# Shaping a nanobody against a gamma-glutamylcyclotransferase

The target is a gamma-glutamylcyclotransferase from Sphingomonadales bacteria, possibly just one domain of the protein. The binder is a 112-residue nanobody, numbered sequentially along its chain rather than by an antibody convention.

Target sequence: MTDTLLFACGTLTLEKVHVALFGRVLDYEEDALPGYTARTVLLEDQEILSTTGSATHLSMVPSDAPGAAVQGRVMHLTEAELTRMDPHQSEHHRRTRVTLASGREAWAYLGG

Starting nanobody: EVQLVESGGGLVQAGGSLRLSCVASGIILSKVETAWYRQPPGNERDWVATIVSKFTFYADSVKGRFTVSRDNAKNTLYLQMNSLEPEDTATYYCWDFQNDIWGQGTLVTVSS

Structure prediction before any mutation:
Amino acid sequence: MTDTLLFACGTLTLEKVHVALFGRVLDYEEDALPGYTARTVLLEDQEILSTTGSATHLSMVPSDAPGAAVQGRVMHLTEAELTRMDPHQSEHHRRTRVTLASGREAWAYLGG
Amino acid sequence: EVQLVESGGGLVQAGGSLRLSCVASGIILSKVETAWYRQPPGNERDWVATIVSKFTFYADSVKGRFTVSRDNAKNTLYLQMNSLEPEDTATYYCWDFQNDIWGQGTLVTVSS
């Protein structure tokens, strides 16, 4: 069942990353996460790095600016696939339940 | 170099309408998060409206009267302002959240 939702921006939205991690391209819709902005950070995961060739990616951080939001994709995946994604995140990112601009509830990996 | 240039400000009677433009160069507006802010005389900048992907958000004070939109072919952000009130008098700025870039502003004066 691909009824689990994960919101991401940047590298995790790339088809080549989906194929490398899951063996398939995930379905998605465009969405946004209010209250956050994107910031460039170093990528520590070797599998994603070798797939993309880039040591940097976007991370979503809280923002106090009124009206701030991050555009991204809400991706449809299985719970098993989501569990497989967890080891590819840095220890400073946690899988967090969020409410998107569309009103949908989804998971996101958020750092602090 | 990223630049944002606002235009379309002027003097208008209460109840009137104006359309502001923000032309971007050095970035692609559809790929960043942008907003309109305004600075009333003698006051801090206040958030007005944000467009992220297909989603729009509005400050309560302008909801129902203002509409933010984007023309991707022209790389231009718009703010349609209807039912203007003297309290809408301000310098209006567009802002790129991701790059933290502001325009120079365009003055809107609403006379009673």
């Amino acid at each position: 069942m691909t009824d689990t939702l994960l919101f991401a921006c940047g590298t995790l939205t790339l088809e080549k990353v989906h194929v490398a991690l899951f063996g398939r391209v995930l379905d998605y819709e465009e969405d946004a996460l209010p209250g956050y902005t994107a910031r460039t950070v170093l990528l520590e995961d070797q599998e994603i790095l070798s797939t993309t060739g880039s040591a940097t990616h976007l991370s979503m951080v809280p923002s106090d600016a009124p009206g701030a939001a991050v555009q991204g994709r809400v991706m449809h995946l299985t719970e098993a696939e989501l569990t497989r994604m967890d080891p590819h995140q840095s220890e400073h990112h946690r899988r967090t339940r969020v409410t998107l601009a569309s009103g949908r509830e989804a998971w996101a990996y958020l750092g602090g | 170099e990223v630049q944002l240039v606002e235009s379309g400000g002027g003097l208008v009677q209460a109840g009137g309408s104006l359309r502001l433009s923000c032309v971007a160069s050095g970035i692609i507006l559809s790929k960043v998060e942008t907003a309109w802010y305004r600075q009333p005389p003698g006051n801090e900048r206040d958030w007005v409206a944000t467009i992220v992907s297909k989603f729009t958000f509005y400050a309560d004070s302008v909801k129902g009267r203002f509409t933010v939109s984007r023309d991707n072919a022209k790389n231009t952000l718009y703010l349609q302002m209807n039912s203007l009130e003297p309290e809408d008098t301000a310098t209006y700025y567009c802002w790129d959240f991701q790059n933290d870039i502001w325009g120079q502003g365009t003055l809107v004066t609403v006379s009673s």

The site spans the target's strand segments Glu30–Ala32, Thr37–Arg39 and Ala69–Gln71, together with loop residues Ala65–Ala68, Ala101 and Ser102. All structures and outcomes here are computed, and none has been confirmed by experiment. Each step makes one swap in the working design, the best version so far, and is compared with it.

## CDR2 and CDR3 at the edges of the site

Q: In CDR3, the binder's Gln98 only grazes the target's Ala38 and Leu58. What does Q98I do?

A: It makes a much poorer predicted binder, with no reliable placement on the target. Such faint contacts do not explain a loss this large.

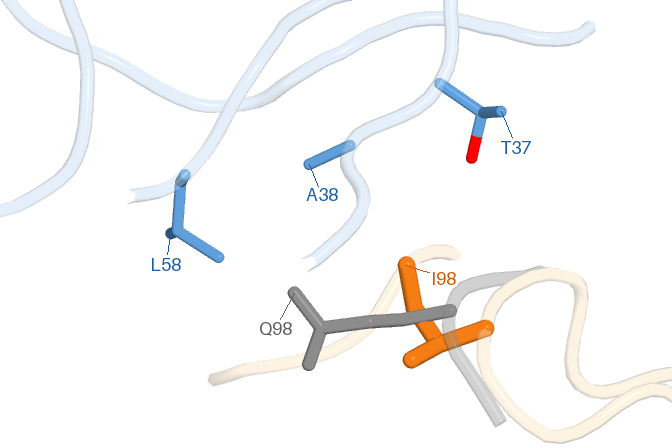
Q98I near the target's Thr37, Ala38 and Leu58, with the old side chain gray, the new one orange and target residues blue. Here and below, any dashes link polar atoms that lie close in one sampled model; the discussion ignores those that don't recur across predictions.

Q: The binder's Phe55, in CDR2, rests against the target's Asp31, Ala101 and Ser102. Does F55Y help?

A: The variant is a poorer predicted binder, and its docking becomes uncertain. Tyrosine adds only a hydroxyl, which may lack room or a hydrogen-bond partner here.

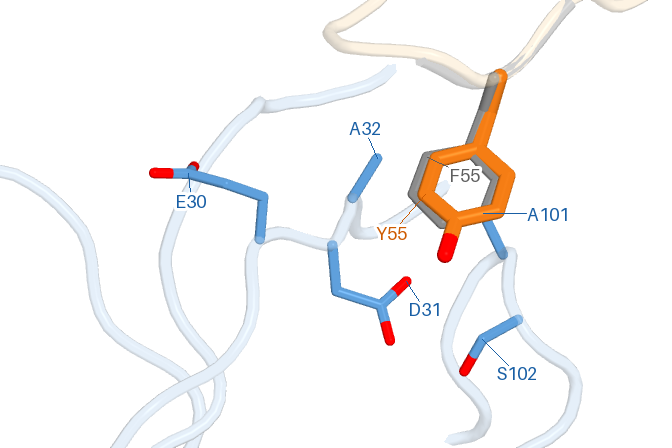
F55Y beside the target's Asp31, Ala32, Ala101 and Ser102.

Q: Nearby in CDR2, Phe57 lies against the target's Pro34 and Ala101. How does F57I fare?

A: It is a far poorer predicted binder, lacking a dependable pose. Aromatic rings pack well on proline, and branched isoleucine probably cannot supply the same flat face.

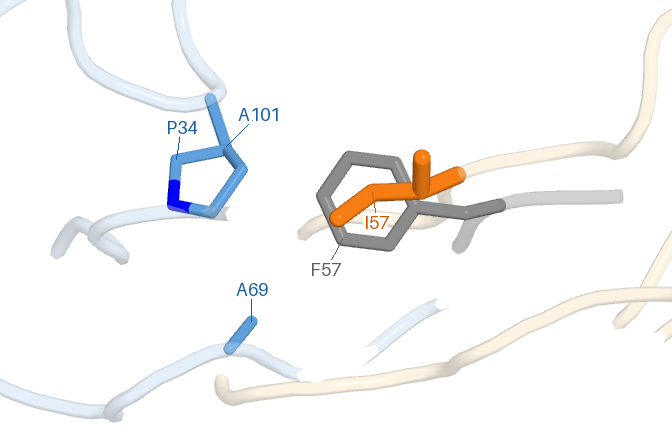
F57I with the target's Pro34, Ala69 and Ala101.

Q: What if F55L puts leucine in place of the ring that touches the target's Asp31, Ala101 and Ser102?

A: The result is a much poorer predicted binder with no trustworthy docking. Tyrosine keeps the ring and leucine keeps the hydrophobicity, yet both lose, suggesting that this patch prefers a side chain both flat and nonpolar.

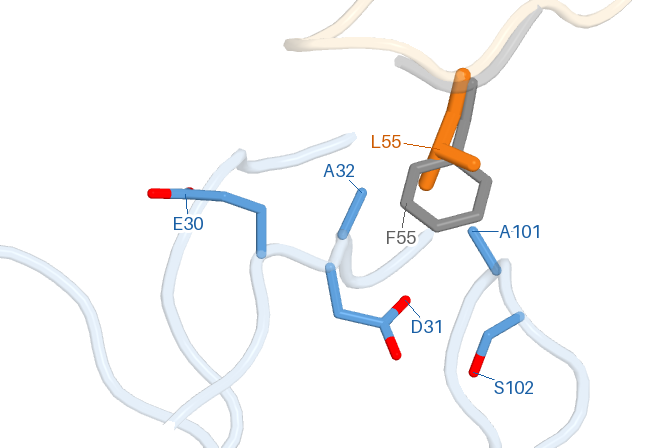
F55L, laid onto the earlier design's pose, near the target's Asp31, Ala32, Ala101 and Ser102.

Q: In CDR3, Phe97 covers the target's Ala65, Gly67 and Ala68. What comes of F97W?

A: Tryptophan gives a far poorer predicted binder, whose position on the target is unresolved. Its fused rings may be too wide to sit against this loop.

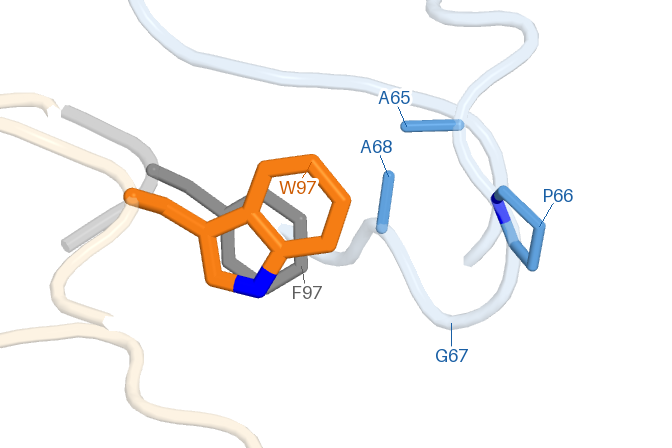
F97W against the target's Ala65, Pro66, Gly67 and Ala68.

## CDR1 and its neighbouring loops

Q: The binder's Val32, in CDR1, hydrogen-bonds through its backbone to the target's Gln71. Does V32L matter?

A: Yes, it is a poorer predicted binder, and no clear pose emerges. Leucine has the same backbone atoms, so the effect is probably indirect: valine branches close to the main chain and may help hold its shape.

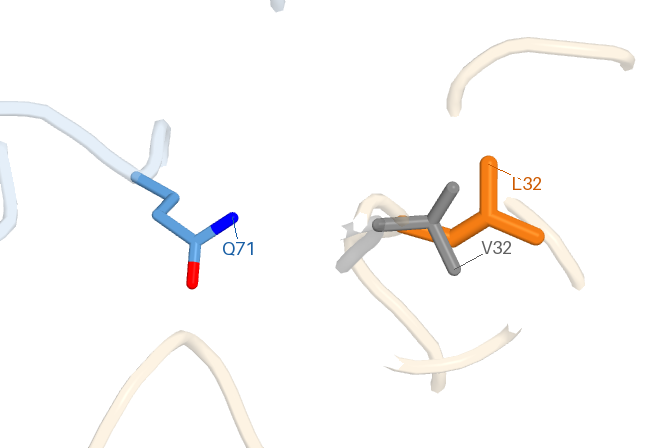
V32L beside the target's Gln71.

Q: Back in CDR3, what happens when F97Y adds a hydroxyl to the ring lying on the target's Ala65, Gly67 and Ala68?

A: This is a better predicted binder, and it becomes the working design. Tyr97 keeps that packing, also touches the target's Thr37, and hydrogen-bonds to the backbone of its Pro66. Meanwhile the binder's framework Tyr37 loses its own bond to Pro66, and its Val52 leaves the target's Ala32. A ring narrower than tryptophan's, with a polar tip, seems to suit a loop whose small residues leave the backbone accessible.

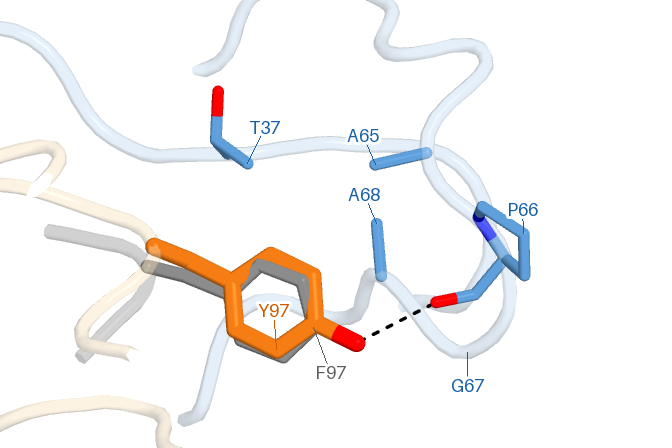
F97Y with the target's Thr37, Ala65, Pro66, Gly67 and Ala68.

Q: CDR1's Glu33 sits against the target's Val70 and hydrogen-bonds to Gln71, including its backbone. What follows from E33D, which keeps the charge?

A: The design is a much poorer predicted binder and cannot be placed with confidence. Aspartate is one carbon shorter, so it probably cannot both cover Val70 and reach Gln71.

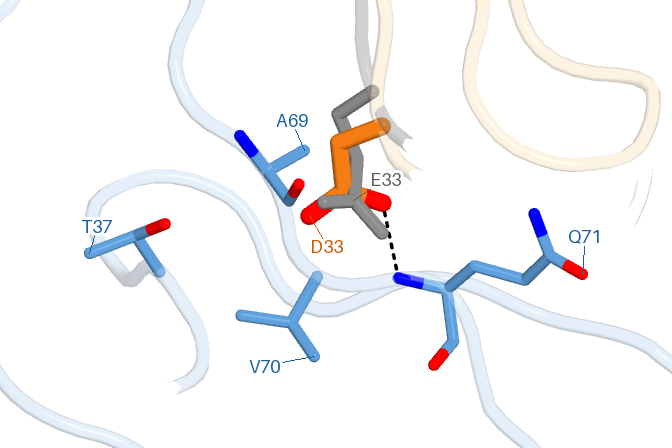
E33D near the target's Thr37, Ala69, Val70 and Gln71.

Q: With Tyr97 in place, the binder's Phe55 touches the target's Ala32 as well as Asp31, Ala101 and Ser102. How does F55Y do in this setting?

A: It is a far poorer predicted binder, again without a settled pose. The hydroxyl appears unwelcome in either background.

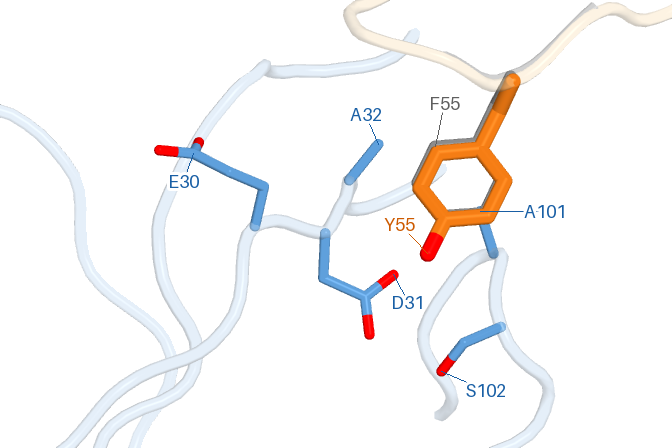
F55Y with the target's Asp31, Ala32, Ala101 and Ser102.

Q: The backbone of the binder's Val32 still bonds to the target's Gln71. What does V32L do alongside Tyr97?

A: A much poorer predicted binder results, with uncertain docking. This fits the idea that valine supports the shape of CDR1, though the contacts cannot establish it.

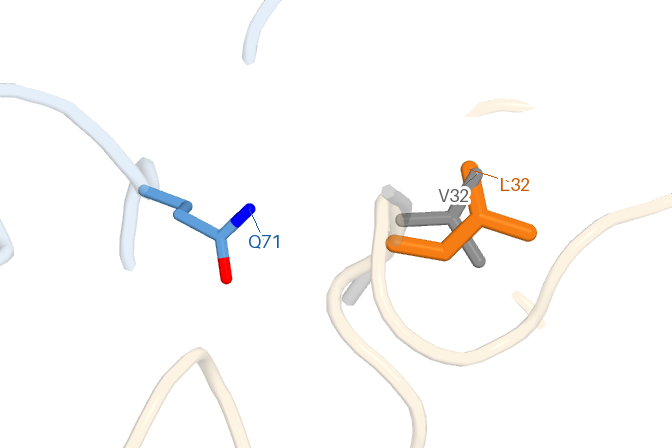
V32L and the target's Gln71.

Q: CDR3's Gln98 now packs against the target's Ala38. Does Q98I suit that small hydrophobic neighbour?

A: The variant is a far poorer predicted binder, with no dependable placement. Isoleucine's branching may disturb the CDR3 backbone, or glutamine's polar end may be useful where water reaches it.

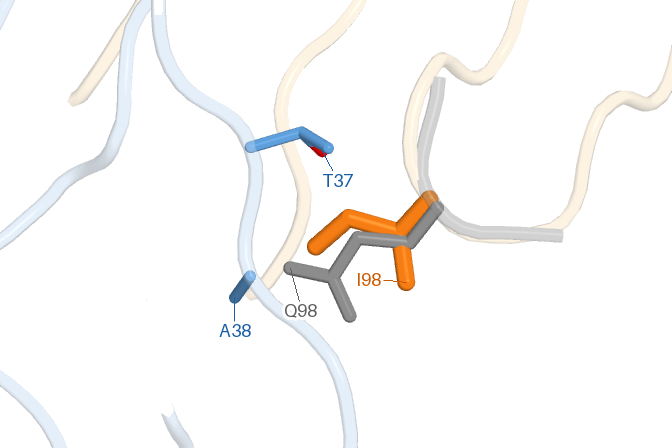
Q98I beside the target's Thr37 and Ala38.

## Around CDR3 and the target's Gln71

Q: The binder's Asn99, in CDR3, makes no lasting contact with the target. What is the effect of N99R?

A: It yields a better predicted binder and is carried forward. Arg99 has no stable contact either, and the binder's Thr50 loses its hydrogen bond to the backbone of the target's Gly67. The contacts leave this gain unexplained.

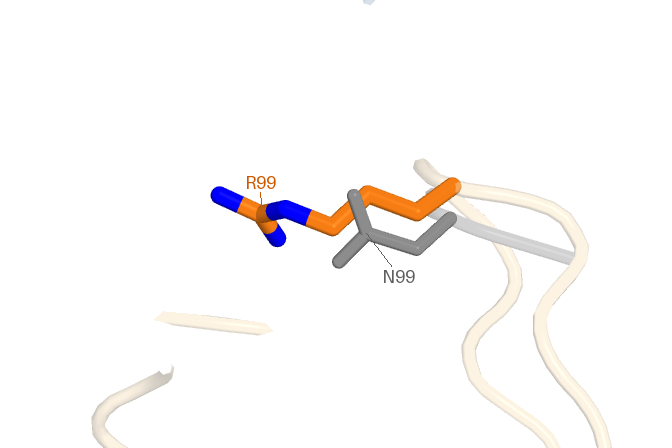
N99R, with no target residue close enough to be drawn.

Q: In CDR2, Ser53 leans on the target's Gln71. What happens when S53G removes its side chain?

A: The variant is a comparable predicted binder, so the working design keeps serine. Gly53 only brushes Gln71, suggesting that the serine's packing contributes little.

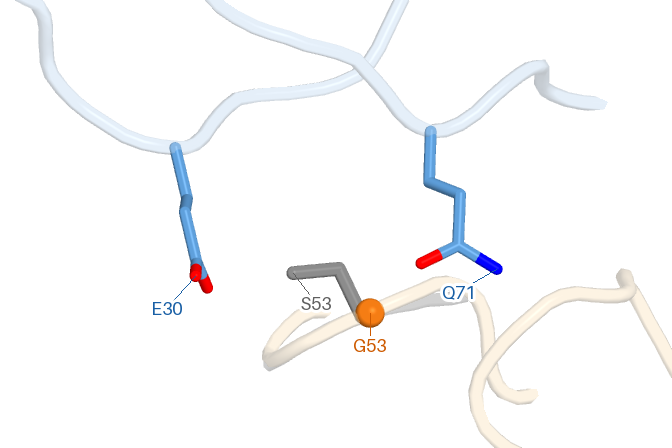
S53G near the target's Glu30 and Gln71.

Q: At the base of CDR3, Trp95 rests on the target's Ala65. How does the smaller ring of W95Y fare?

A: It makes a better predicted binder and joins the working design. Tyr95 has no persistent target contact, but the binder's Thr50 regains its bond to the backbone of the target's Gly67. Less bulk may let the target's loop settle more comfortably against the nanobody.

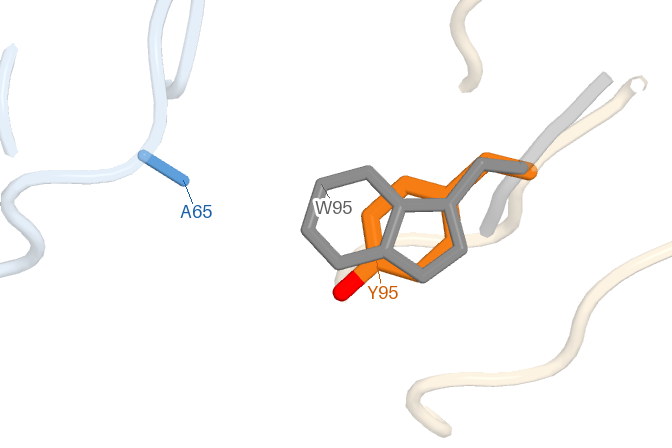
W95Y beside the target's Ala65.

Q: The binder's Glu33 still lies on the target's Val70 and bonds to the backbone of Gln71. What about E33K, which offers a long chain of opposite charge?

A: Lysine produces a much poorer predicted binder with no convincing pose. Its amine cannot accept a hydrogen bond as a carboxylate does. Taken with aspartate, this suggests the position needs both glutamate's reach and its acidic tip.

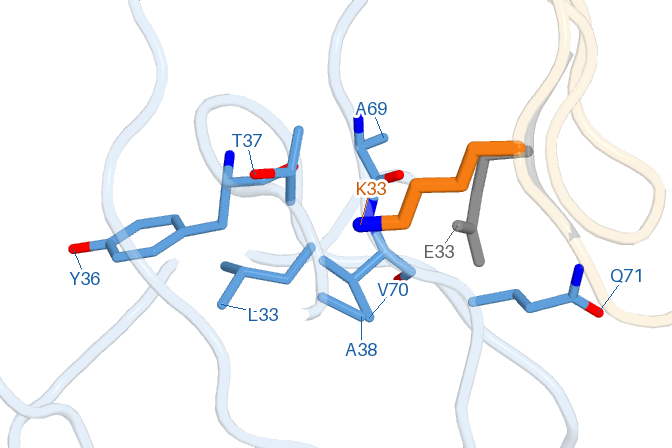
E33K, laid onto the earlier design's pose, near the target's Thr37, Ala69, Val70 and Gln71.

Q: CDR1's Ser30 hydrogen-bonds through its backbone to the target's Gln71. Does S30N change anything?

A: It is about as good a predicted binder, and serine stays. Asn30 keeps the same backbone bond, which probably explains the small effect.

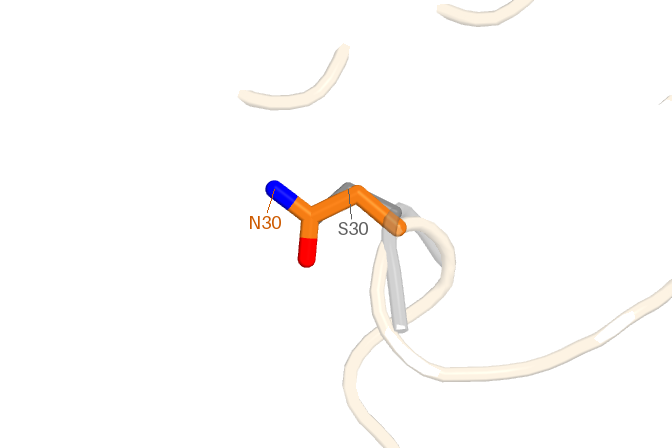
S30N, with no target residue close enough to be drawn.

## The whole interface

The best design carries F97Y, N99R and W95Y, all in CDR3. It is a far better predicted binder than the starting nanobody, and its interface is modelled with confidence.

Final nanobody: EVQLVESGGGLVQAGGSLRLSCVASGIILSKVETAWYRQPPGNERDWVATIVSKFTFYADSVKGRFTVSRDNAKNTLYLQMNSLEPEDTATYYCYDYQRDIWGQGTLVTVSS

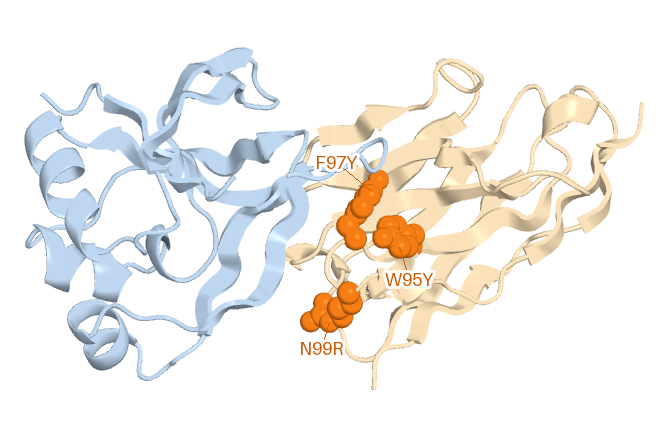
The final complex, with the target pale blue, the binder pale orange and the side chains that differ from the start as orange spheres.

The predictions favor a binder that pairs hydrogen bonds to the target's backbone with closely sized side chains. In CDR1, they favor Glu33 reaching across the target's Val70 to Gln71, and Val32, whose backbone also bonds to Gln71, as does Ser30's. In CDR2, they favor Phe55 over the target's Asp31, Ala32, Ala101 and Ser102. Phe57 is worth keeping too, although it is not among the final contacts. The binder's Val52 adds packing on the target's Ala69 and Gln71, while Thr50 and framework Trp47 meet the target's Pro66–Gly67 stretch.

In CDR3, the preferred residues are Tyr97, which covers the target's Ala65 and Ala68 and bonds to the Pro66 backbone, and Gln98 against its Ala38. Both also hydrogen-bond through their backbones to the target's Arg39. Tyr95 and Arg99 are favored despite making no steady contact.

Binder position 30 tolerates asparagine and position 53 glycine. The predictions argue against leucine at 32, a shorter or positively charged side chain at 33, tyrosine or leucine at 55, isoleucine at 57 or 98, and a ring as wide as tryptophan's at 97.